Side-chain replacements in a nanobody against a Vitreoscilla ArsC/Spx/MgsR family protein

A glutamine on a helix near the target's C-terminus stood out in this site, because the starting nanobody reached it with hydrogen bonds from its framework and from its CDR2 and CDR3 loops. The target was an ArsC/Spx/MgsR family protein from Vitreoscilla.

Target sequence: MKYRYYHNEACSKSRAALALLTAAGVSVECVRYLEQVPTAAEIVGLAQRLAVPVHELVRSNEAEYAEFAHIDVGDDAAWAAAIQAQPRLLQRPILLNDVSAVICRPPELALTWLAQQGHERA

Starting nanobody: EVQLVESGGGLVQPGGSLRLSCVGSGRGFSRYTVGWYRQAPGQEPEFLARINAAGLTGYADSVKGRFTISRDLAKSTVYLQMDYLKPEDTAVYYCNAFNGLTGAAAWGQGTQVTVSS

This is the structural model for those sequences.
Amino acid sequence: MKYRYYHNEACSKSRAALALLTAAGVSVECVRYLEQVPTAAEIVGLAQRLAVPVHELVRSNEAEYAEFAHIDVGDDAAWAAAIQAQPRLLQRPILLNDVSAVICRPPELALTWLAQQGHERA
Amino acid sequence: EVQLVESGGGLVQPGGSLRLSCVGSGRGFSRYTVGWYRQAPGQEPEFLARINAAGLTGYADSVKGRFTISRDLAKSTVYLQMDYLKPEDTAVYYCNAFNGLTGAAAWGQGTQVTVSS
Repeated sequence: MKYRYYHNEACSKSRAALALLTAAGVSVECVRYLEQVPTAAEIVGLAQRLAVPVHELVRSNEAEYAEFAHIDVGDDAAWAAAIQAQPRLLQRPILLNDVSAVICRPPELALTWLAQQGHERA
Repeated sequence: EVQLVESGGGLVQPGGSLRLSCVGSGRGFSRYTVGWYRQAPGQEPEFLARINAAGLTGYADSVKGRFTISRDLAKSTVYLQMDYLKPEDTAVYYCNAFNGLTGAAAWGQGTQVTVSS
């Protein structure tokens, strides 16, 4: 099963969740999204795996948010373009496969999500 | 908090069909990704299929073409249609729900499927 992980090395939660994945022996395709900026289509894909509007992926506490605050929160295309233009807006870390995703805040949610990939009772 | 109840298990002859239901209750069930799993005696648990709230589906290779997952959001129910059942499909079947924004998870109690002459 192929996993992708949206990572920010400056974010303590992103480092912690990646360490948990490594300790569990799980290999991920690591995307350093501030350097390898995701396309608007990839951002829509993240929102689809979470089944949320794209705006739910936006960090509204970033200074860059003000430039886009006029955009309708339901306008997924415009918000995906905003995140592509200012990738610091993207919530992280995000762990995903082809159908589902989890925002690893707190980092231990990476493990909870992994348990669903192999059967485990809660 | 979300709670899940499976139903639809039973005894079926080889080659037969069953439809399992997973009824979810509680706030926000419509936003959860729901999956089906099974565990036979002496075996590791096995992922079968999952569907998220946007309708994206994924299947284990072992059941592709025989099992179909679907979702009726109005009824808060996820179905697993199982066709061409084999004795190897005998197991307890569980549904699970996971919310990728909050990390909330729930498991059902399981429903027994027995495929035997």

None of these binders was made or assayed, so all structures and effects on binding are predictions. Residues are numbered sequentially along each chain, without an antibody numbering scheme. Every replacement was in the binder, and each mutant was compared with the parent, meaning the best design up to that point.

At the start, that glutamine, target Gln116, was hydrogen-bonded to binder Tyr37, Arg50 and Asn96. Binder Phe98 lay against target Val102, Thr112, Trp113 and Gln116, while binder Asn52 bonded to the backbone of target Gln48, Arg49 and Val99.

Leu101→Asn, in CDR3, lowered predicted affinity sharply. The leucine had rested against target Val52 and Ile103, and the mutant could not be placed reliably on the target. A polar amide was probably a poor partner for those hydrocarbon side chains.

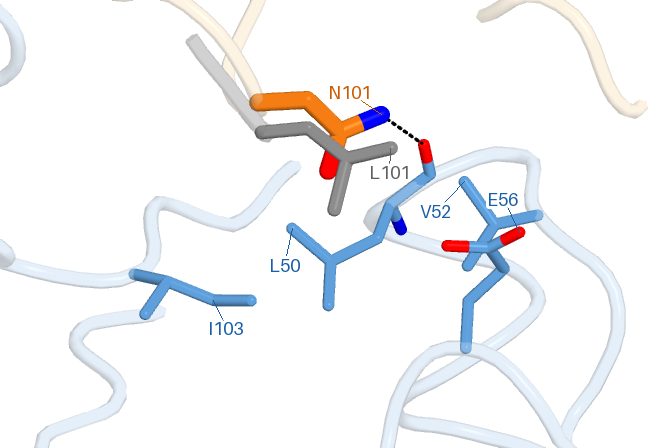
Leu101→Asn, with the old side chain in gray, the new one in orange, and target Leu50, Val52, Glu56 and Ile103 in blue. Only one of the repeated predictions is pictured each time, with dashes for its possible hydrogen bonds; only those that persist from model to model count as bonds in the text.

With Gly58→Tyr, in CDR2, predicted affinity was much lower. The glycine had only grazed target Val99, and the mutant had no dependable bound structure. There may have been too little room for an aromatic ring.

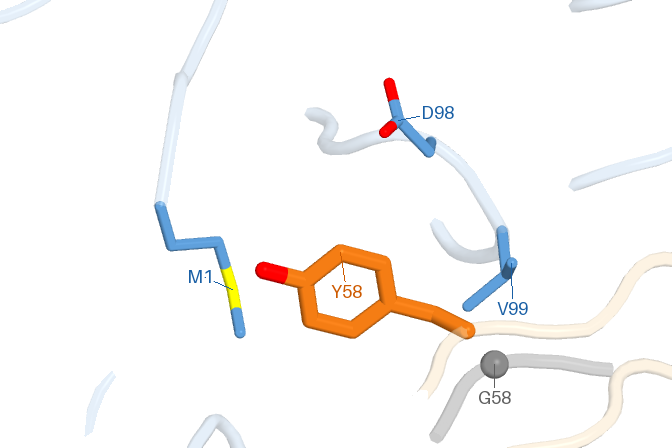
Gly58→Tyr with target Met1, Asp98 and Val99.

Gly103→Asp, in CDR3, was predicted to be very harmful. The glycine had brushed target Leu109 and Thr112, whereas the mutant's position on the target was uncertain. A charge beside a leucine may have been costly, or the loop may have needed glycine's flexibility.

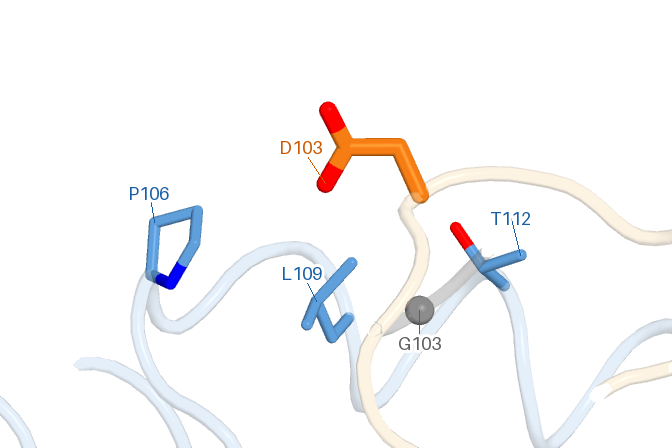
Gly103→Asp, overlaid on the parent's pose, with target Pro106, Leu109 and Thr112.

Gly58→Ile decreased predicted affinity. The isoleucine made fuller contact with target Val99, but binder Asn52 lost its hydrogen bond to the backbone of target Arg49, binder Leu56 came away from that arginine, and binder Leu101 left target Ile103. Taken with the tyrosine result, this suggested that bulk here pushed the binder out of position. The starting design remained the parent.

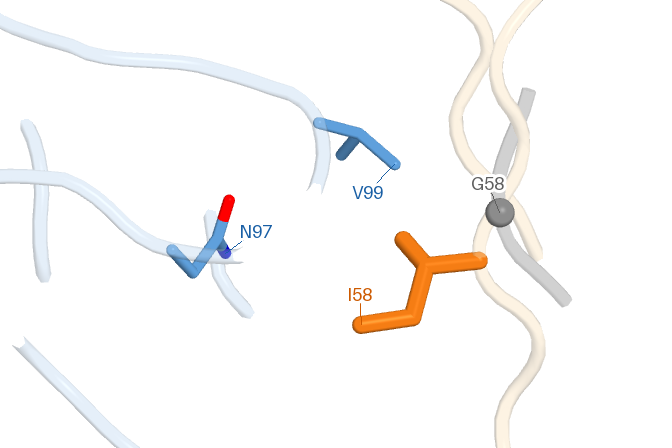
Gly58→Ile with target Asn97 and Val99.

Leu56→Phe + Thr57→Ile, both in CDR2, increased predicted affinity, and this mutant became the parent. Phe56 lay against target Gln48, Arg49 and Val99, as the leucine had, and position 57 still only skimmed Val99. Binder Leu101 lost its close contact with target Ile103. A broad, flat ring may have covered the same patch more fully, although this mutant alone could not separate the two replacements.

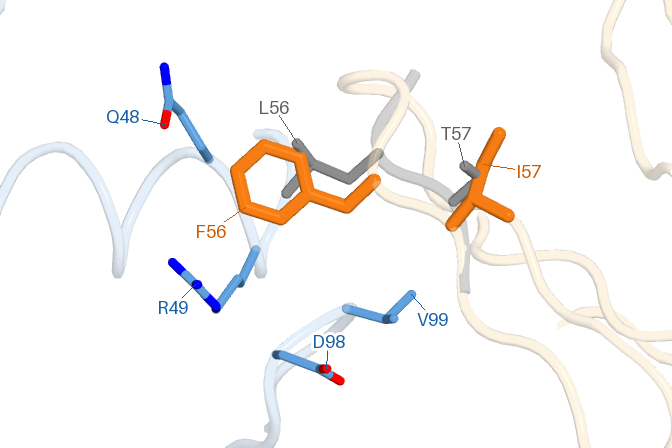
Leu56→Phe + Thr57→Ile with target Gln48, Arg49, Asp98 and Val99.

Leu101→Asn, repeated on the new parent, gave lower predicted affinity. The leucine had still leaned on target Val52, while the asparagine made only glancing contact with target Leu50, Val52 and Ile103. Both backgrounds thus pointed to a preference for a nonpolar side chain, and leucine stayed.

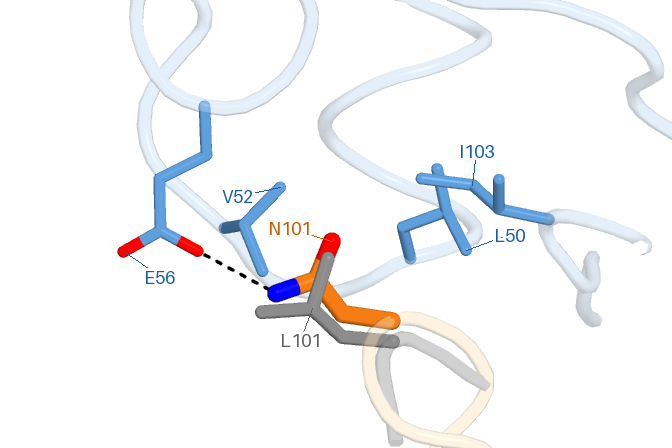
Leu101→Asn with target Leu50, Val52, Glu56 and Ile103.

Ala105→Leu, in CDR3, was predicted to be helpful and was carried forward. The alanine had lightly touched target Gln116, and the leucine touched target Thr112 just as lightly. The new contacts appeared elsewhere: binder Asn96 settled against target Gln116, and binder Leu101 against target Glu56. The larger side chain may therefore have acted indirectly, by adjusting how CDR3 sat.

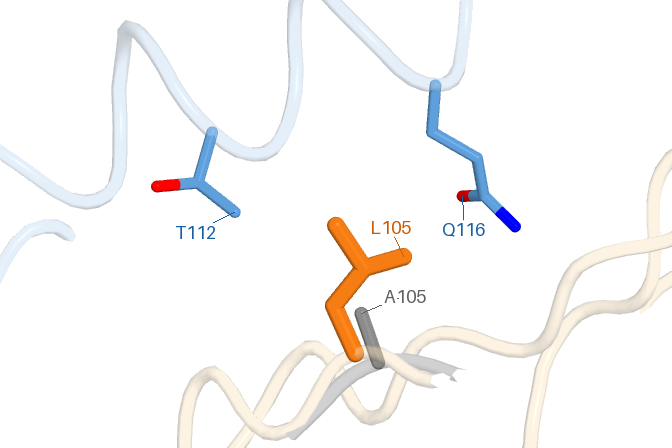
Ala105→Leu with target Thr112 and Gln116.

Asn96→Leu, in CDR3, left predicted affinity about the same and was not kept. Leucine stayed against target Gln116 but could not form the asparagine's hydrogen bond, and binder Phe98 lost its contact with target Thr112. That bond apparently added little, as can happen when polar groups must give up bonds to water in order to pair.

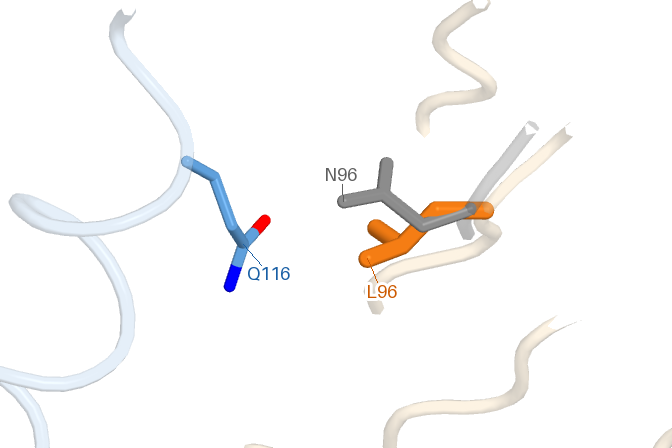
Asn96→Leu with target Gln116.

After Gly100→Leu, in CDR3, predicted affinity fell steeply. The glycine's backbone had been hydrogen-bonded to the backbone of target Ile103, in a strand, and no trustworthy complex emerged for the mutant. Such pairing brings two main chains very close, and a leucine side chain plausibly blocked the approach.

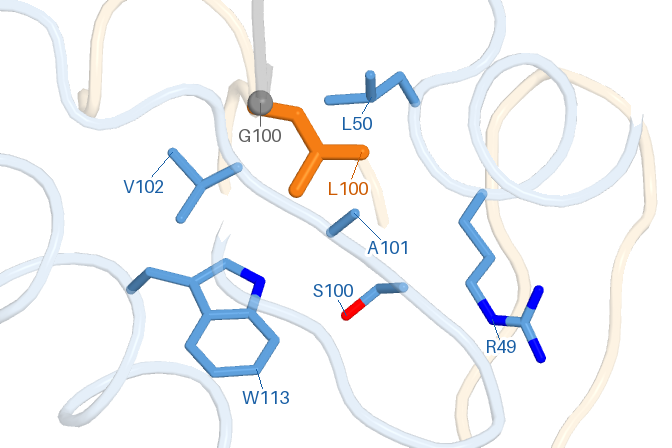
Gly100→Leu with target Arg49, Leu50, Ser100, Ala101, Val102 and Trp113.

Val34→Trp, in CDR1, brought a large decrease in predicted affinity. The valine had made no lasting contact with the target, and the tryptophan scarcely reached target Gln116, so the contacts did not explain the loss. This position usually points into a nanobody's core, where a large ring could disturb the fold.

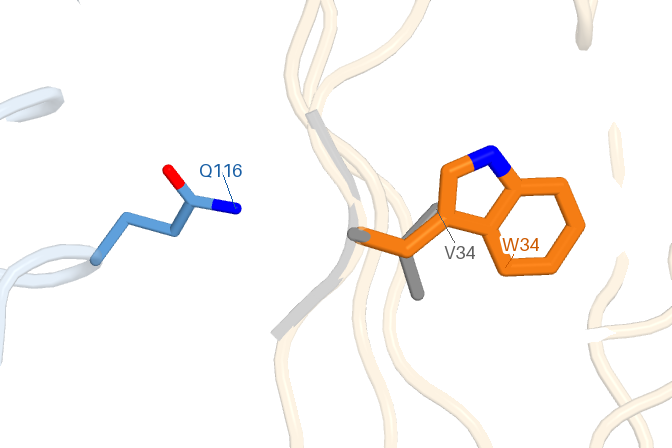
Val34→Trp with target Gln116.

With Ala53→Gly, in CDR2, predicted affinity was much higher, and the mutant became the parent. Both residues only grazed target Ala51, so the contacts offered no explanation. Removing the methyl group may have eased crowding or allowed a backbone turn that alanine disfavors.

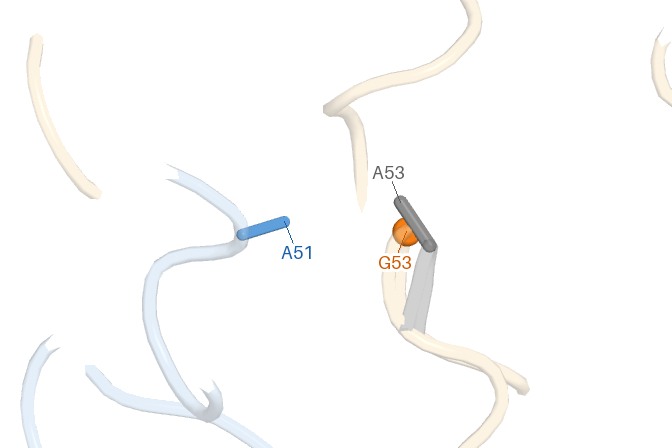
Ala53→Gly with target Ala51.

Leu105→Arg was predicted to be harmless but no improvement, so leucine stayed. The arginine lay firmly against target Thr112, which the leucine had only brushed. Since leucine had outperformed alanine and arginine matched leucine, length may have mattered more here than charge.

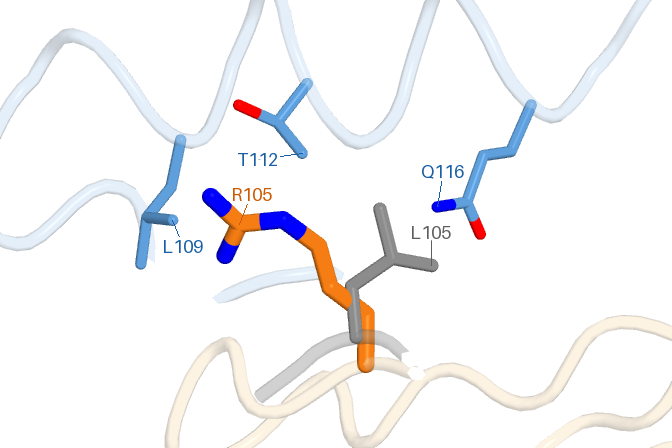
Leu105→Arg with target Leu109, Thr112 and Gln116.

Phe56→Ile + Phe98→Val, in CDR2 and CDR3, greatly decreased predicted affinity. Ile56 kept the contacts with target Gln48, Arg49 and Val99, but Val98 held only target Gln116 and no longer reached Val102, Thr112 or Trp113. Binder Arg50 also lost its bond to the backbone of target Gln116, while binder Ala54 gained contact with target Ala51. The vacated patch around position 98 looked the likelier cause, though neither replacement was tried alone.

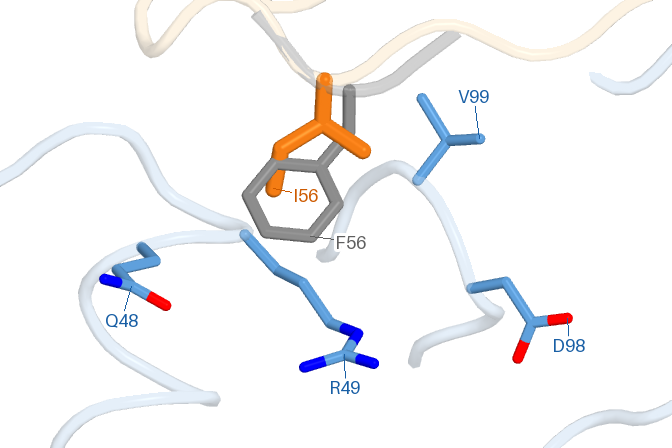
Phe56→Ile with target Gln48, Arg49, Asp98 and Val99.

Gly53→Tyr + Phe98→Leu was predicted to be severely harmful. In the parent, Gly53 had skimmed target Ala51 and Phe98 had covered the patch around target Trp113, but the mutant had no reliable placement to compare. Tyrosine could have crowded CDR2, leucine could have filled the patch less well than a ring, or both.

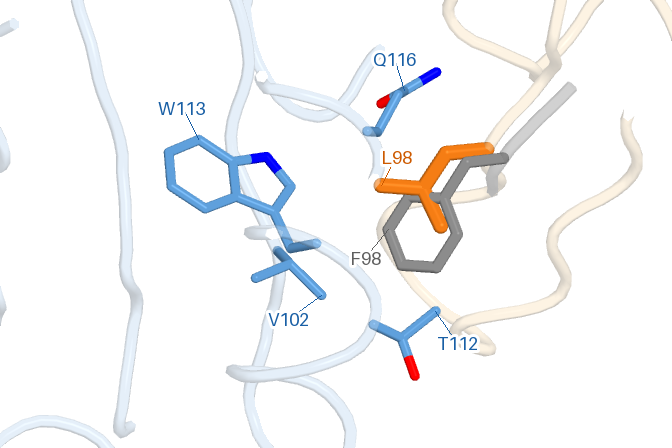
Phe98→Leu with target Val102, Thr112, Trp113 and Gln116.

Asn96→Gln made no appreciable difference to predicted affinity, and asparagine was retained. The longer amide kept both the hydrogen bond and the close contact with target Gln116, while binder Phe98 drew away from target Thr112. As with leucine, the position seemed tolerant of a medium-sized side chain.

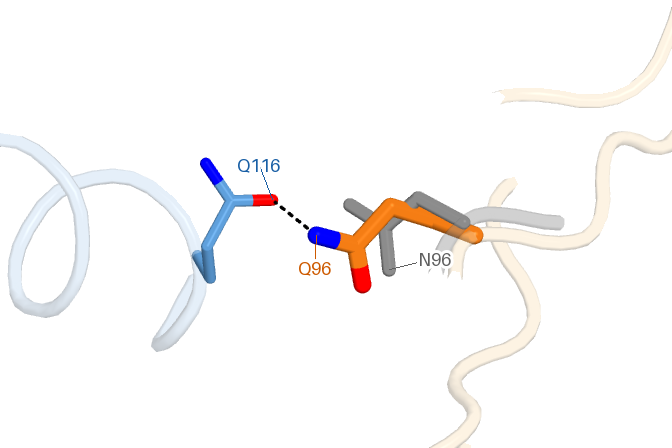
Asn96→Gln with target Gln116.

Ile57→Thr, which restored the starting residue, left predicted affinity essentially unchanged, and the parent kept isoleucine. Either side chain made only marginal contact with target Val99. This suggested that Phe56 had supplied the gain when the two positions changed together.

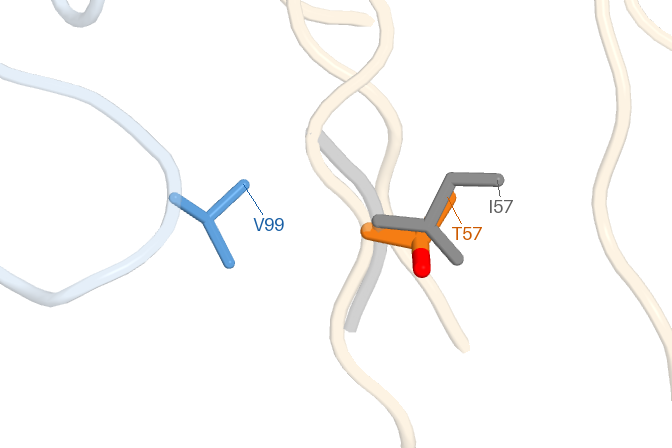
Ile57→Thr with target Val99.

The best design overall carried Ala53→Gly + Leu56→Phe + Thr57→Ile + Ala105→Leu. Its predicted affinity was much higher than that of the starting nanobody, and its interface was modelled with confidence.

Final nanobody: EVQLVESGGGLVQPGGSLRLSCVGSGRGFSRYTVGWYRQAPGQEPEFLARINGAGFIGYADSVKGRFTISRDLAKSTVYLQMDYLKPEDTAVYYCNAFNGLTGALAWGQGTQVTVSS

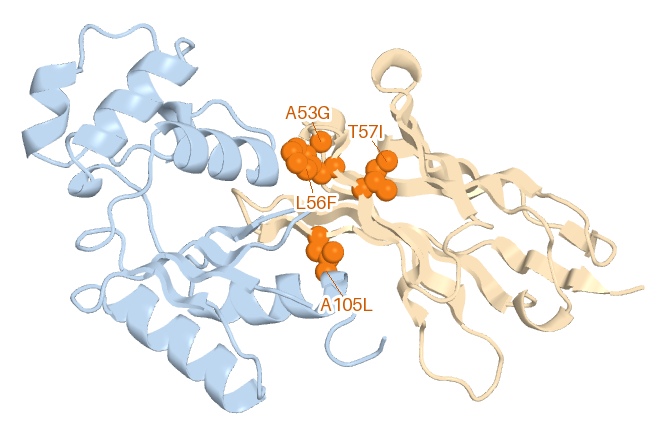
The whole final complex, with the target in pale blue, the binder in pale orange and the side chains that differ from the start as orange spheres.

The predictions favored a binder that surrounded target Gln116. In the final model, binder Tyr37, Arg50, Asn96 and the backbone of Thr33 were hydrogen-bonded to it, and Arg50 also bonded to target Gln117. Binder Asn52 held the backbone of target Gln48, Arg49 and Val99. Of these binder positions only 96 was varied, and it accepted leucine or glutamine.

Beside this polar network, the predictions favored aromatic rings: binder Phe98 against target Val102, Thr112, Trp113 and Gln116, and binder Phe56 against target Gln48, Arg49 and Val99, although both were changed only in pairs. They also favored leucine over asparagine at binder position 101 and a longer side chain than alanine at 105, even though neither was among the final model's main contacts. Position 57 took threonine or isoleucine about equally well.

Elsewhere in the binder, the predictions favored glycine: at 100, where the backbone paired with target Ile103, and at 53, 58 and 103. The changes they argued against were added bulk or charge at those glycines, tryptophan in place of Val34 and, more tentatively, a smaller side chain in place of Phe98.